Fitting an antibody Fv to the B5 domain of a phenylalanine--tRNA ligase

The chemical problem at this site was to cover exposed nonpolar side chains while accommodating the acidic and basic groups among them, across helices, strands and loops. The target was the B5 domain of the phenylalanine--tRNA ligase beta subunit from Corynebacterium efficiens. All structures and binding effects here were computed, so experiments might disagree.

Target: PTMPSITMPVSRPSELAGVEYSPETVVARLEEVGCTVSVNGDVLTVVPPTWRSDLTMAADLVEEVLRLEGLEAIPT

Starting Fv: VH: QVKLVQSGAEVKKPGASVKVSCKASGYTFTKGFLAWVRQAPGQGLEWIGEIRPRYGSTNYAQKFQGRATMTADTSTSTVYMELSSLRSEDTAVYYCARRVLFDNAMAVWGQGTTVTVSS VL: DIQMTQSPSSLSASVGDRVTITCQASQDINGFLNWYQQKPGKAPKLLIYYASRLESGVPSRFSGSGSGTDYTFTISSLQPEDIATYYCQQDYRYPYTFGGGTKVEIK

Structure prediction before any mutation:
């Protein structure tokens, strides 16, 4: 089956999280999840990997960014 | 089937508060957002704000900042919107709504809750 | 806040007519614009999202187009059941504001 294409503003993760993330950070984290990411101006188009059928909307992608950023931000 | 079922009509006096509920079913409650939109008699739609149930995080239109409070109860799959310091211009139908951009799911709106503010 | 200016505020057309409604944003919203239909006494219904994508189950006579600040909603052949008020909404940036609405009536 074809995986859905999710479209969102590049700024959506920052807007929803209330924390500034660079476009580069957002793209990098989504690619780490296994997503294919295209950027056109302020618009991201994201295709999740076939093993992540739970990623169906922009909010799911934002959650992944937040999860990965939170893990690396945890102090020792 | 995805459903949003809202609490019943309310009649309040100026200065009071109202708390409207929106019970979700048919999907994973913590996934996505629930928005609140109101419509005064004979008027257009006005976005109040939204809540992300997973984290309880909210965003409100400036007009409602300080008067609107949205909360989510994941154990009952219910979102609440409380509006304080009511005025006659707050008389409206209040809708909760969920937006799904993909997955063949349709955007889903509650039936609306009529709130009447009169002395 | 991004203001959405919708026109006309009302219109009257015959069954079979092509109906066009416009929506202008006060700043570039990059295609993040939705169209809703609301029939009297009912909750709004999503018809179109991301400017031109038709929601599942929505008849193909409904379409949307546009980019930047200027967006258009079209009913290719007006039907009696299309009597409603139509609203645009941007979801590019909080708060996700609505246009003022366009009431469509059958003449």
């Amino acid at each position: 089956p074809t995986m859905p294409s999710i479209t969102m503003p590049v700024s959506r993760p920052s807007e929803l999280a209330g924390v500034e993330y660079s476009p580069e950070t957002v793209v990098a984290r989504l690619e780490e999840v296994g997503c294919t990411v295209s950027v056109n101006g302020d618009v991201l188009t994201v295709v999740p990997p076939t093993w992540r059928s739970d990623l169906t909307m922009a909010a799911d992608l934002v959650e992944e960014v937040l999860r990965l950023e939170g893990l690396e931000a945890i102090p020792t | 089937q995805v459903k949003l079922v809202q609490s019943g009509a309310e009649v309040k006096k100026p200065g009071a508060s109202v708390k409207v509920s929106c019970k979700a079913s048919g999907y994973t409650f913590t996934k996505g957002f629930l928005a609140w939109v109101r419509q005064a008699p004979g008027q257009g739609l006005e976005w109040i704000g939204e809540i992300r149930p997973r984290y309880g995080s909210t965003n409100y239109a400036q007009k409602f900042q300080g008067r609107a409070t949205m909360t989510a109860d994941t154990s009952t799959s219910t979102v609440y919107m409380e509006l304080s310091s009511l005025r006659s211009e707050d008389t409206a139908v209040y809708y909760c709504a969920r937006r799904v951009l993909f997955d063949n799911a349709m955007a889903v709106w509650g039936q609306g809750t009529t709130v009447t503010v009169s002395s | 806040d991004i203001q959405m200016t919708q026109s006309p505020s009302s219109l009257s057309a015959s069954v079979g007519d092509r109906v066009t409604i416009t929506c202008q944003a006060s700043q570039d919203i990059n295609g993040f614009l939705n169209w809703y239909q609301q029939k009297p006494g009912k909750a709004p219904k999503l018809l179109i999202y991301y400017a031109s994508r038709l929601e599942s189950g929505v008849p193909s006579r409904f379409s949307g187009s546009g980019s930047g600040t200027d967006y258009t909603f079209t009913i290719s052949s007006l039907q009696p059941e299309d009597i409603a008020t139509y609203y645009c909404q941007q979801d590019y940036r909080y708060p996700y504001t609505f246009g003022g609405g366009t009431k469509v009536e059958i003449k």

HC and LC mark the binder's heavy and light chains, each numbered sequentially. Every trial mutated the best design so far, called the template.

1. LC Y50P replaced a CDR-L2 tyrosine that rested against target T7. The variant was predicted to bind more loosely than the template and was dropped. No reliable pose emerged. Proline may have both removed the ring's contact and constrained the loop.

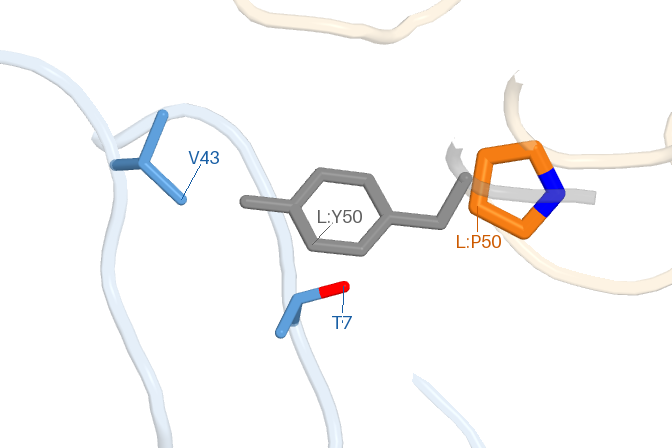
LC Y50P near target T7 and V43, with the old side chain gray, the new one orange and target residues blue. In every panel, a dashed line is a polar contact in that particular model; the text counts only contacts that most of the models share.

2. HC K31Y changed a CDR-H1 lysine that formed a salt bridge with target D60, hydrogen-bonded to T56 and the D54 backbone, and lay against M57. With tyrosine there, the Fv became a much weaker predicted binder, so lysine stayed. The complex could not be modelled confidently, probably because a neutral ring could not reproduce that charged network.

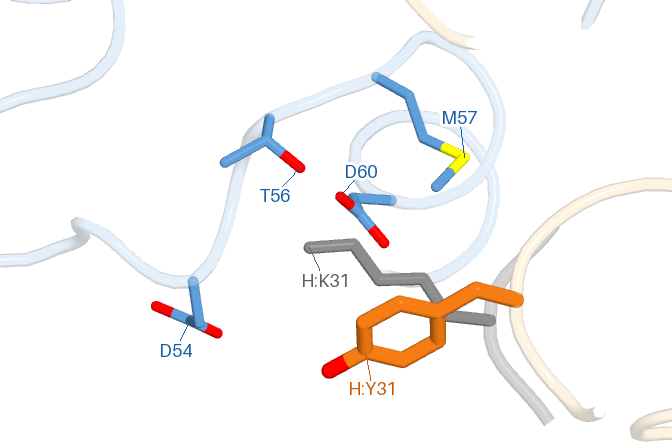
HC K31Y with target D54, T56, M57 and D60.

3. HC R54N came with LC Y94K. The CDR-H2 arginine had paired with target E63, while the CDR-L3 tyrosine touched E15 and L16 and bonded to E15 through its own backbone. The computed verdict was a badly impaired binder, and both were discarded. The pose was uncertain. Losing either the salt bridge or the aromatic cover could have been responsible.

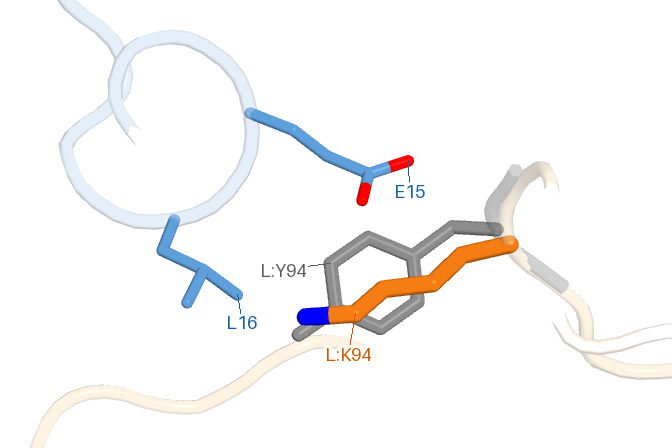
LC Y94K with target E15 and L16.

4. HC F33L and LC Y92G removed a CDR-H1 ring contacting target L16 and A59 and a CDR-L3 ring contacting P9. Think of the pair as a major downgrade to predicted binding; neither was kept. No dependable pose resulted. Glycine may have uncovered P9 and loosened the loop, but the two effects could not be separated.

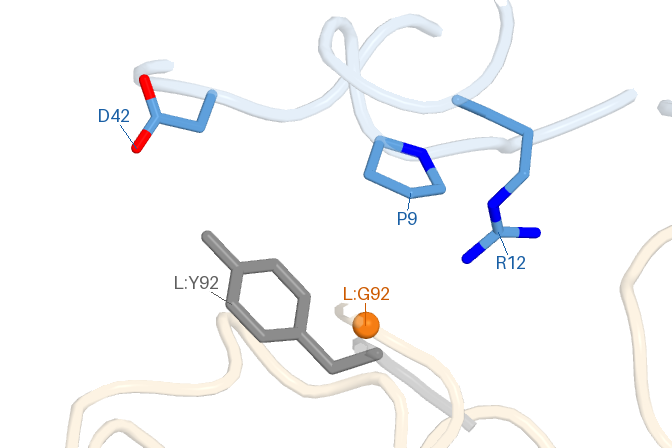
LC Y92G with target P9, R12 and D42.

5. LC F32K altered the CDR-L1 phenylalanine lying across target T7, M8, P9 and V43. Binding was predicted to be far looser than the template's, and the mutation was rejected. Its placement was unresolved, but a flexible, charged chain plausibly made a poor substitute for a flat ring on this largely nonpolar patch.

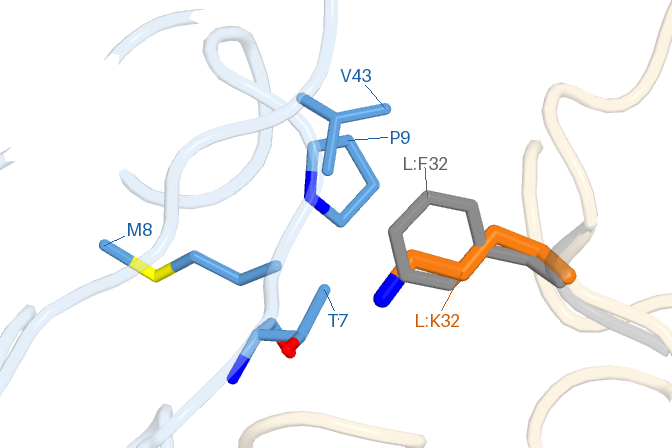
LC F32K with target T7, M8, P9 and V43.

6. LC F32L put an aliphatic side chain in place of that same ring. Once leucine was introduced, the modelled binder became much weaker, and the template stood. Again there was no trustworthy pose. Hydrophobicity alone apparently could not replace phenylalanine's shape.

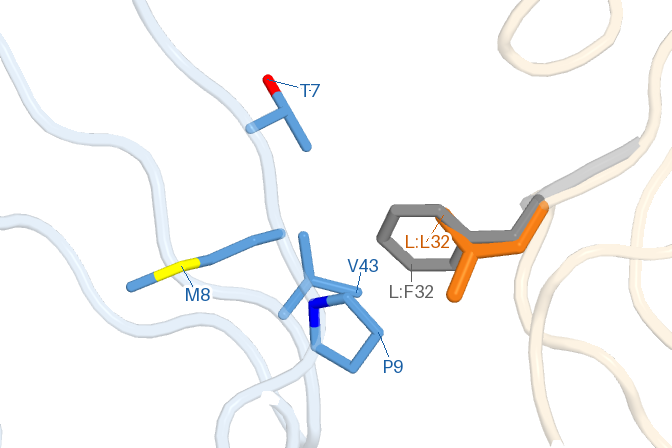
LC F32L with target T7, M8, P9 and V43.

7. HC F102N exchanged a CDR-H3 ring that contacted target P4, S5, I6 and T56. The predicted verdict was an improved binder, which became the template. Asparagine only grazed T7, while HC Y55 gained contact with target E63. Removing bulk may have let the Fv settle differently, though the local contacts did not explain the gain.

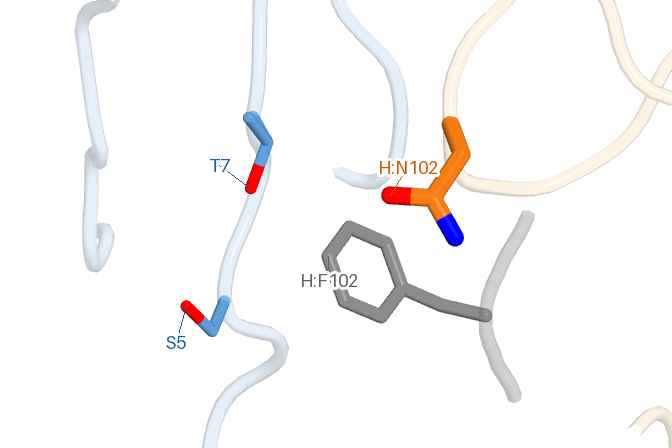
HC F102N with target S5 and T7.

8. LC N30L changed a CDR-L1 asparagine resting on target V43. This amounted to a steep downgrade in expected binding and was set aside. No convincing pose was found. Although leucine might seem a natural partner for valine, asparagine's polarity or backbone preferences may have mattered more.

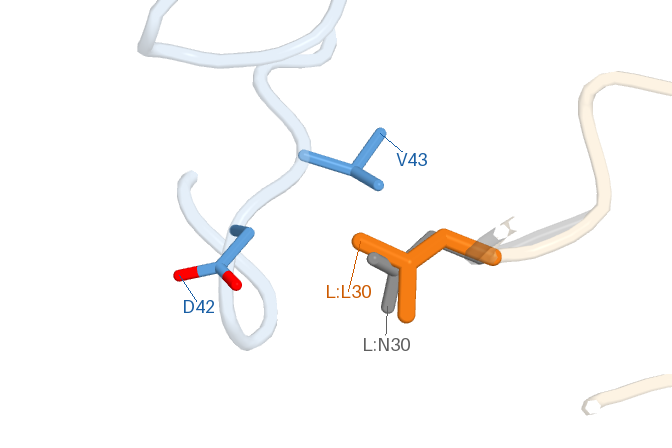
LC N30L with target D42 and V43.

9. HC D103T and LC Y50D replaced a CDR-H3 aspartate touching target A58 and the tyrosine on T7. The variant was computed to bind far more loosely than the template, so neither advanced. Its pose was unreliable. As in trial 1, losing the tyrosine may have hurt, but the aspartate could equally have mattered.

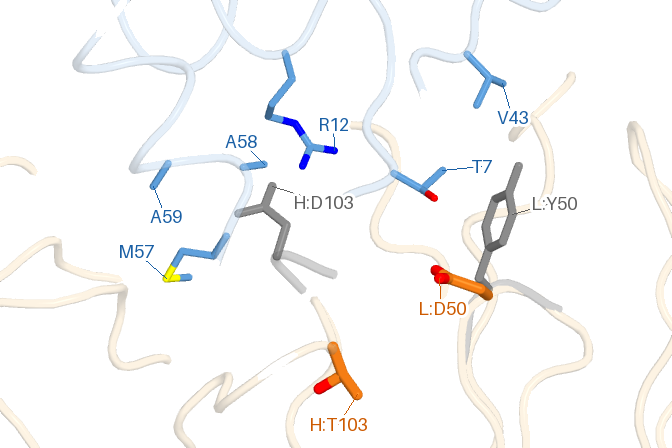
HC D103T and LC Y50D with target T7, R12, V43, M57, A58 and A59.

10. LC F32W enlarged the ring over target T7, M8, P9 and V43. With tryptophan installed, predicted binding became much weaker, and phenylalanine remained. The complex was again poorly defined. Together with lysine and leucine, this suggested a site sensitive to both size and shape.

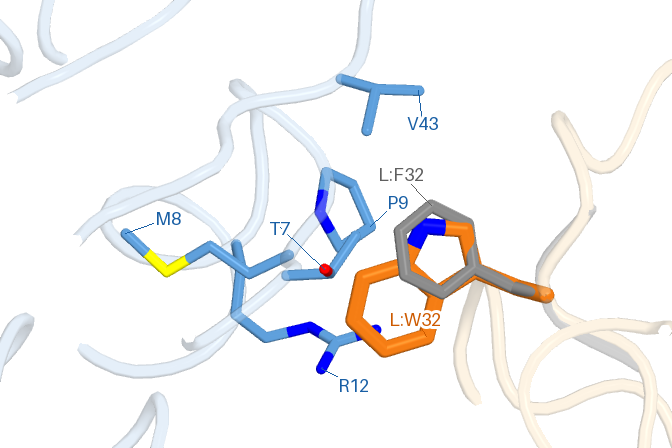
LC F32W with target T7, M8, P9, R12 and V43.

11. HC R99W accompanied LC R93E. The CDR-H3 arginine had sat near the like-charged target R12, and the CDR-L3 arginine had brushed S11 and E15. The modelled verdict was an equivalent binder, leaving the template unchanged. Tryptophan contacted target R12 and A59, and glutamate skimmed E15. LC Y96 gained a hydrogen bond to target R12, while LC Y94 lost contact with L16. Gains and losses may have cancelled.

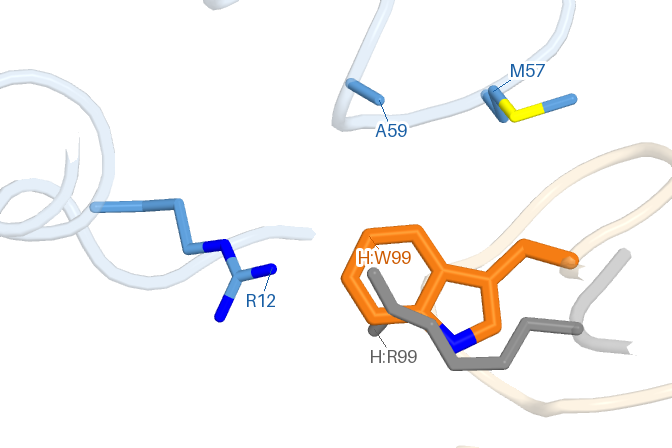
HC R99W with target R12, M57 and A59.

12. LC Y92L replaced the tyrosine that covered target P9 and by now also bonded to R12 through its own backbone. Think of it as a large predicted downgrade, which was not retained. No pose was credible. Aromatic rings stack well on proline, something neither leucine nor the earlier glycine could offer, which may explain the loss.

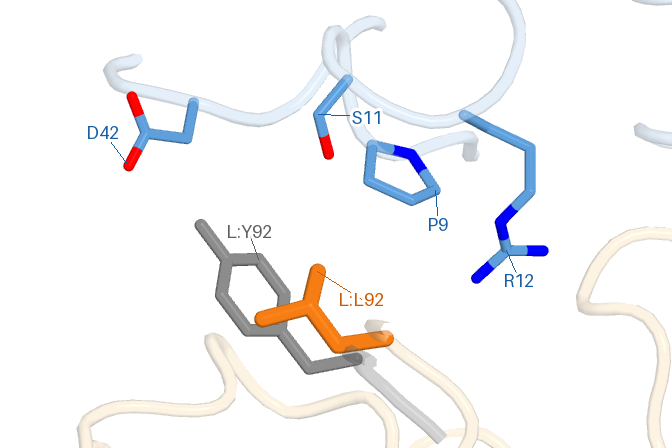
LC Y92L with target P9, S11, R12 and D42.

13. HC L101I reshaped a CDR-H3 side chain that only lightly met target T56 and M57. Predicted binding was on par with the template, which kept its leucine. Isoleucine made no persistent target contact, so there was probably little to gain or lose.

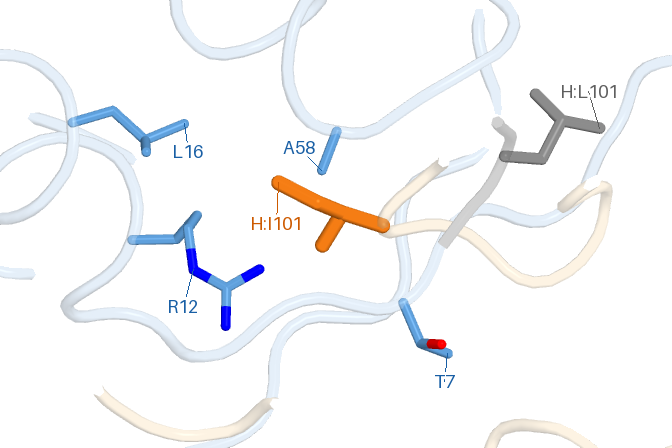
HC L101I with target T7, R12, L16 and A58.

14. HC S57L changed a CDR-H2 serine with no lasting target contact. Once leucine was introduced, the Fv became a tighter predicted binder and the new template. Leucine reached target I74, while HC Y55 gained contact with L71 and lost a hydrogen bond to E63. The extra nonpolar burial likely outweighed that loss.

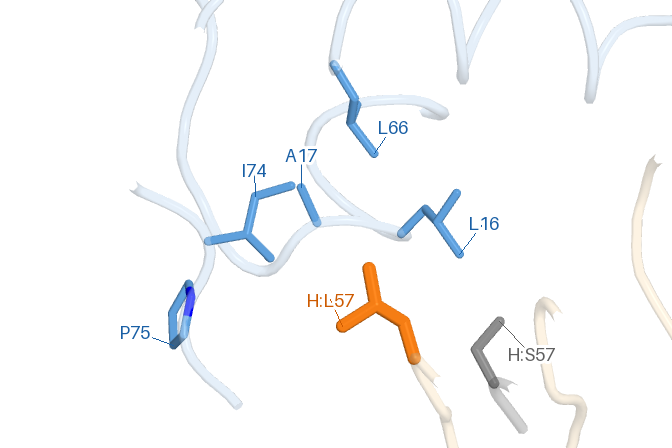
HC S57L with target L16, A17, L66, I74 and P75.

15. HC R52Y and HC Y55R swapped residue types within CDR-H2. Both old side chains had touched target E63, and the tyrosine also met L71. The computed verdict was a greatly improved binder, and both were carried forward. HC Y52 lay against target L16 and hydrogen-bonded to E63, while HC R55 formed a salt bridge with E63 and maintained contact with L71. LC R93 also gained a hydrogen bond to target S11. The pair seemingly matched this mixed surface better, though neither mutation was tested alone.

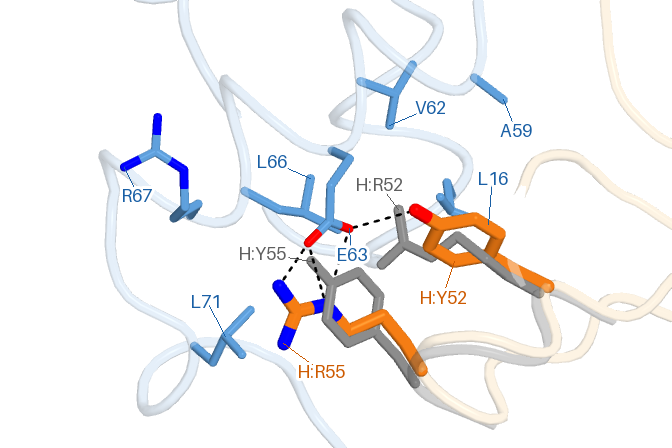
HC R52Y and Y55R with target L16, A59, V62, E63, L66, R67 and L71.

16. HC F33E put an acid in place of the ring on target L16 and A59. It was an upgrade to predicted binding and was kept. Glutamate made only glancing contact with those residues, while HC N59 gained a hydrogen bond to the target L16 backbone. With HC Y52 now covering L16, the ring may have been dispensable, although the contacts did not show why an acid helped.

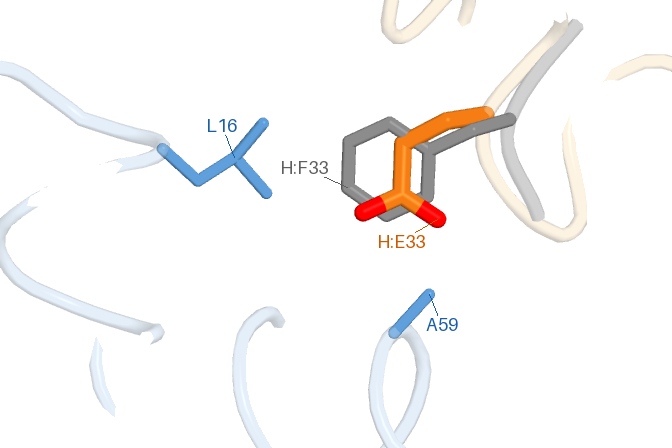
HC F33E with target L16 and A59.

The best design overall combined HC F33E, R52Y, Y55R, S57L and F102N with the original LC. It had a confidently modelled interface and was predicted to bind far better than the starting Fv.

Final Fv: VH: QVKLVQSGAEVKKPGASVKVSCKASGYTFTKGELAWVRQAPGQGLEWIGEIYPRRGLTNYAQKFQGRATMTADTSTSTVYMELSSLRSEDTAVYYCARRVLNDNAMAVWGQGTTVTVSS VL: DIQMTQSPSSLSASVGDRVTITCQASQDINGFLNWYQQKPGKAPKLLIYYASRLESGVPSRFSGSGSGTDYTFTISSLQPEDIATYYCQQDYRYPYTFGGGTKVEIK

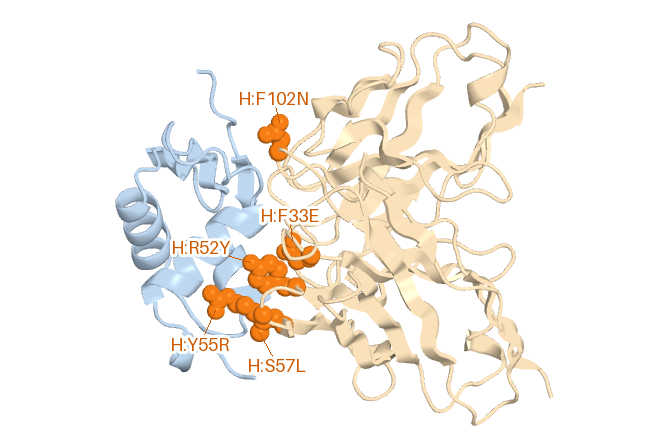
The final complex, with the target pale blue, the binder pale orange and side chains differing from the start shown as orange spheres.

For this target, the predictions favored phenylalanine at LC 32 over the T7–P9 strand and V43, tyrosines at LC 50 and LC 92 against T7 and P9, and asparagine at LC 30. On the acidic side, they favored lysine at HC 31 for target D60, and HC Y52 together with HC R55 around E63. Leucine suited HC 57, where it finally rested on target L16. Smaller polar side chains were preferred to phenylalanine at HC 102 and, in the late template, HC 33.

HC R54, HC D103 (finally paired with target R12) and LC Y94 also looked worth preserving, though each was changed only alongside another mutation. The predictions argued against replacing the LC rings, removing the HC 31 charge, or assuming that a more hydrophobic side chain would always help.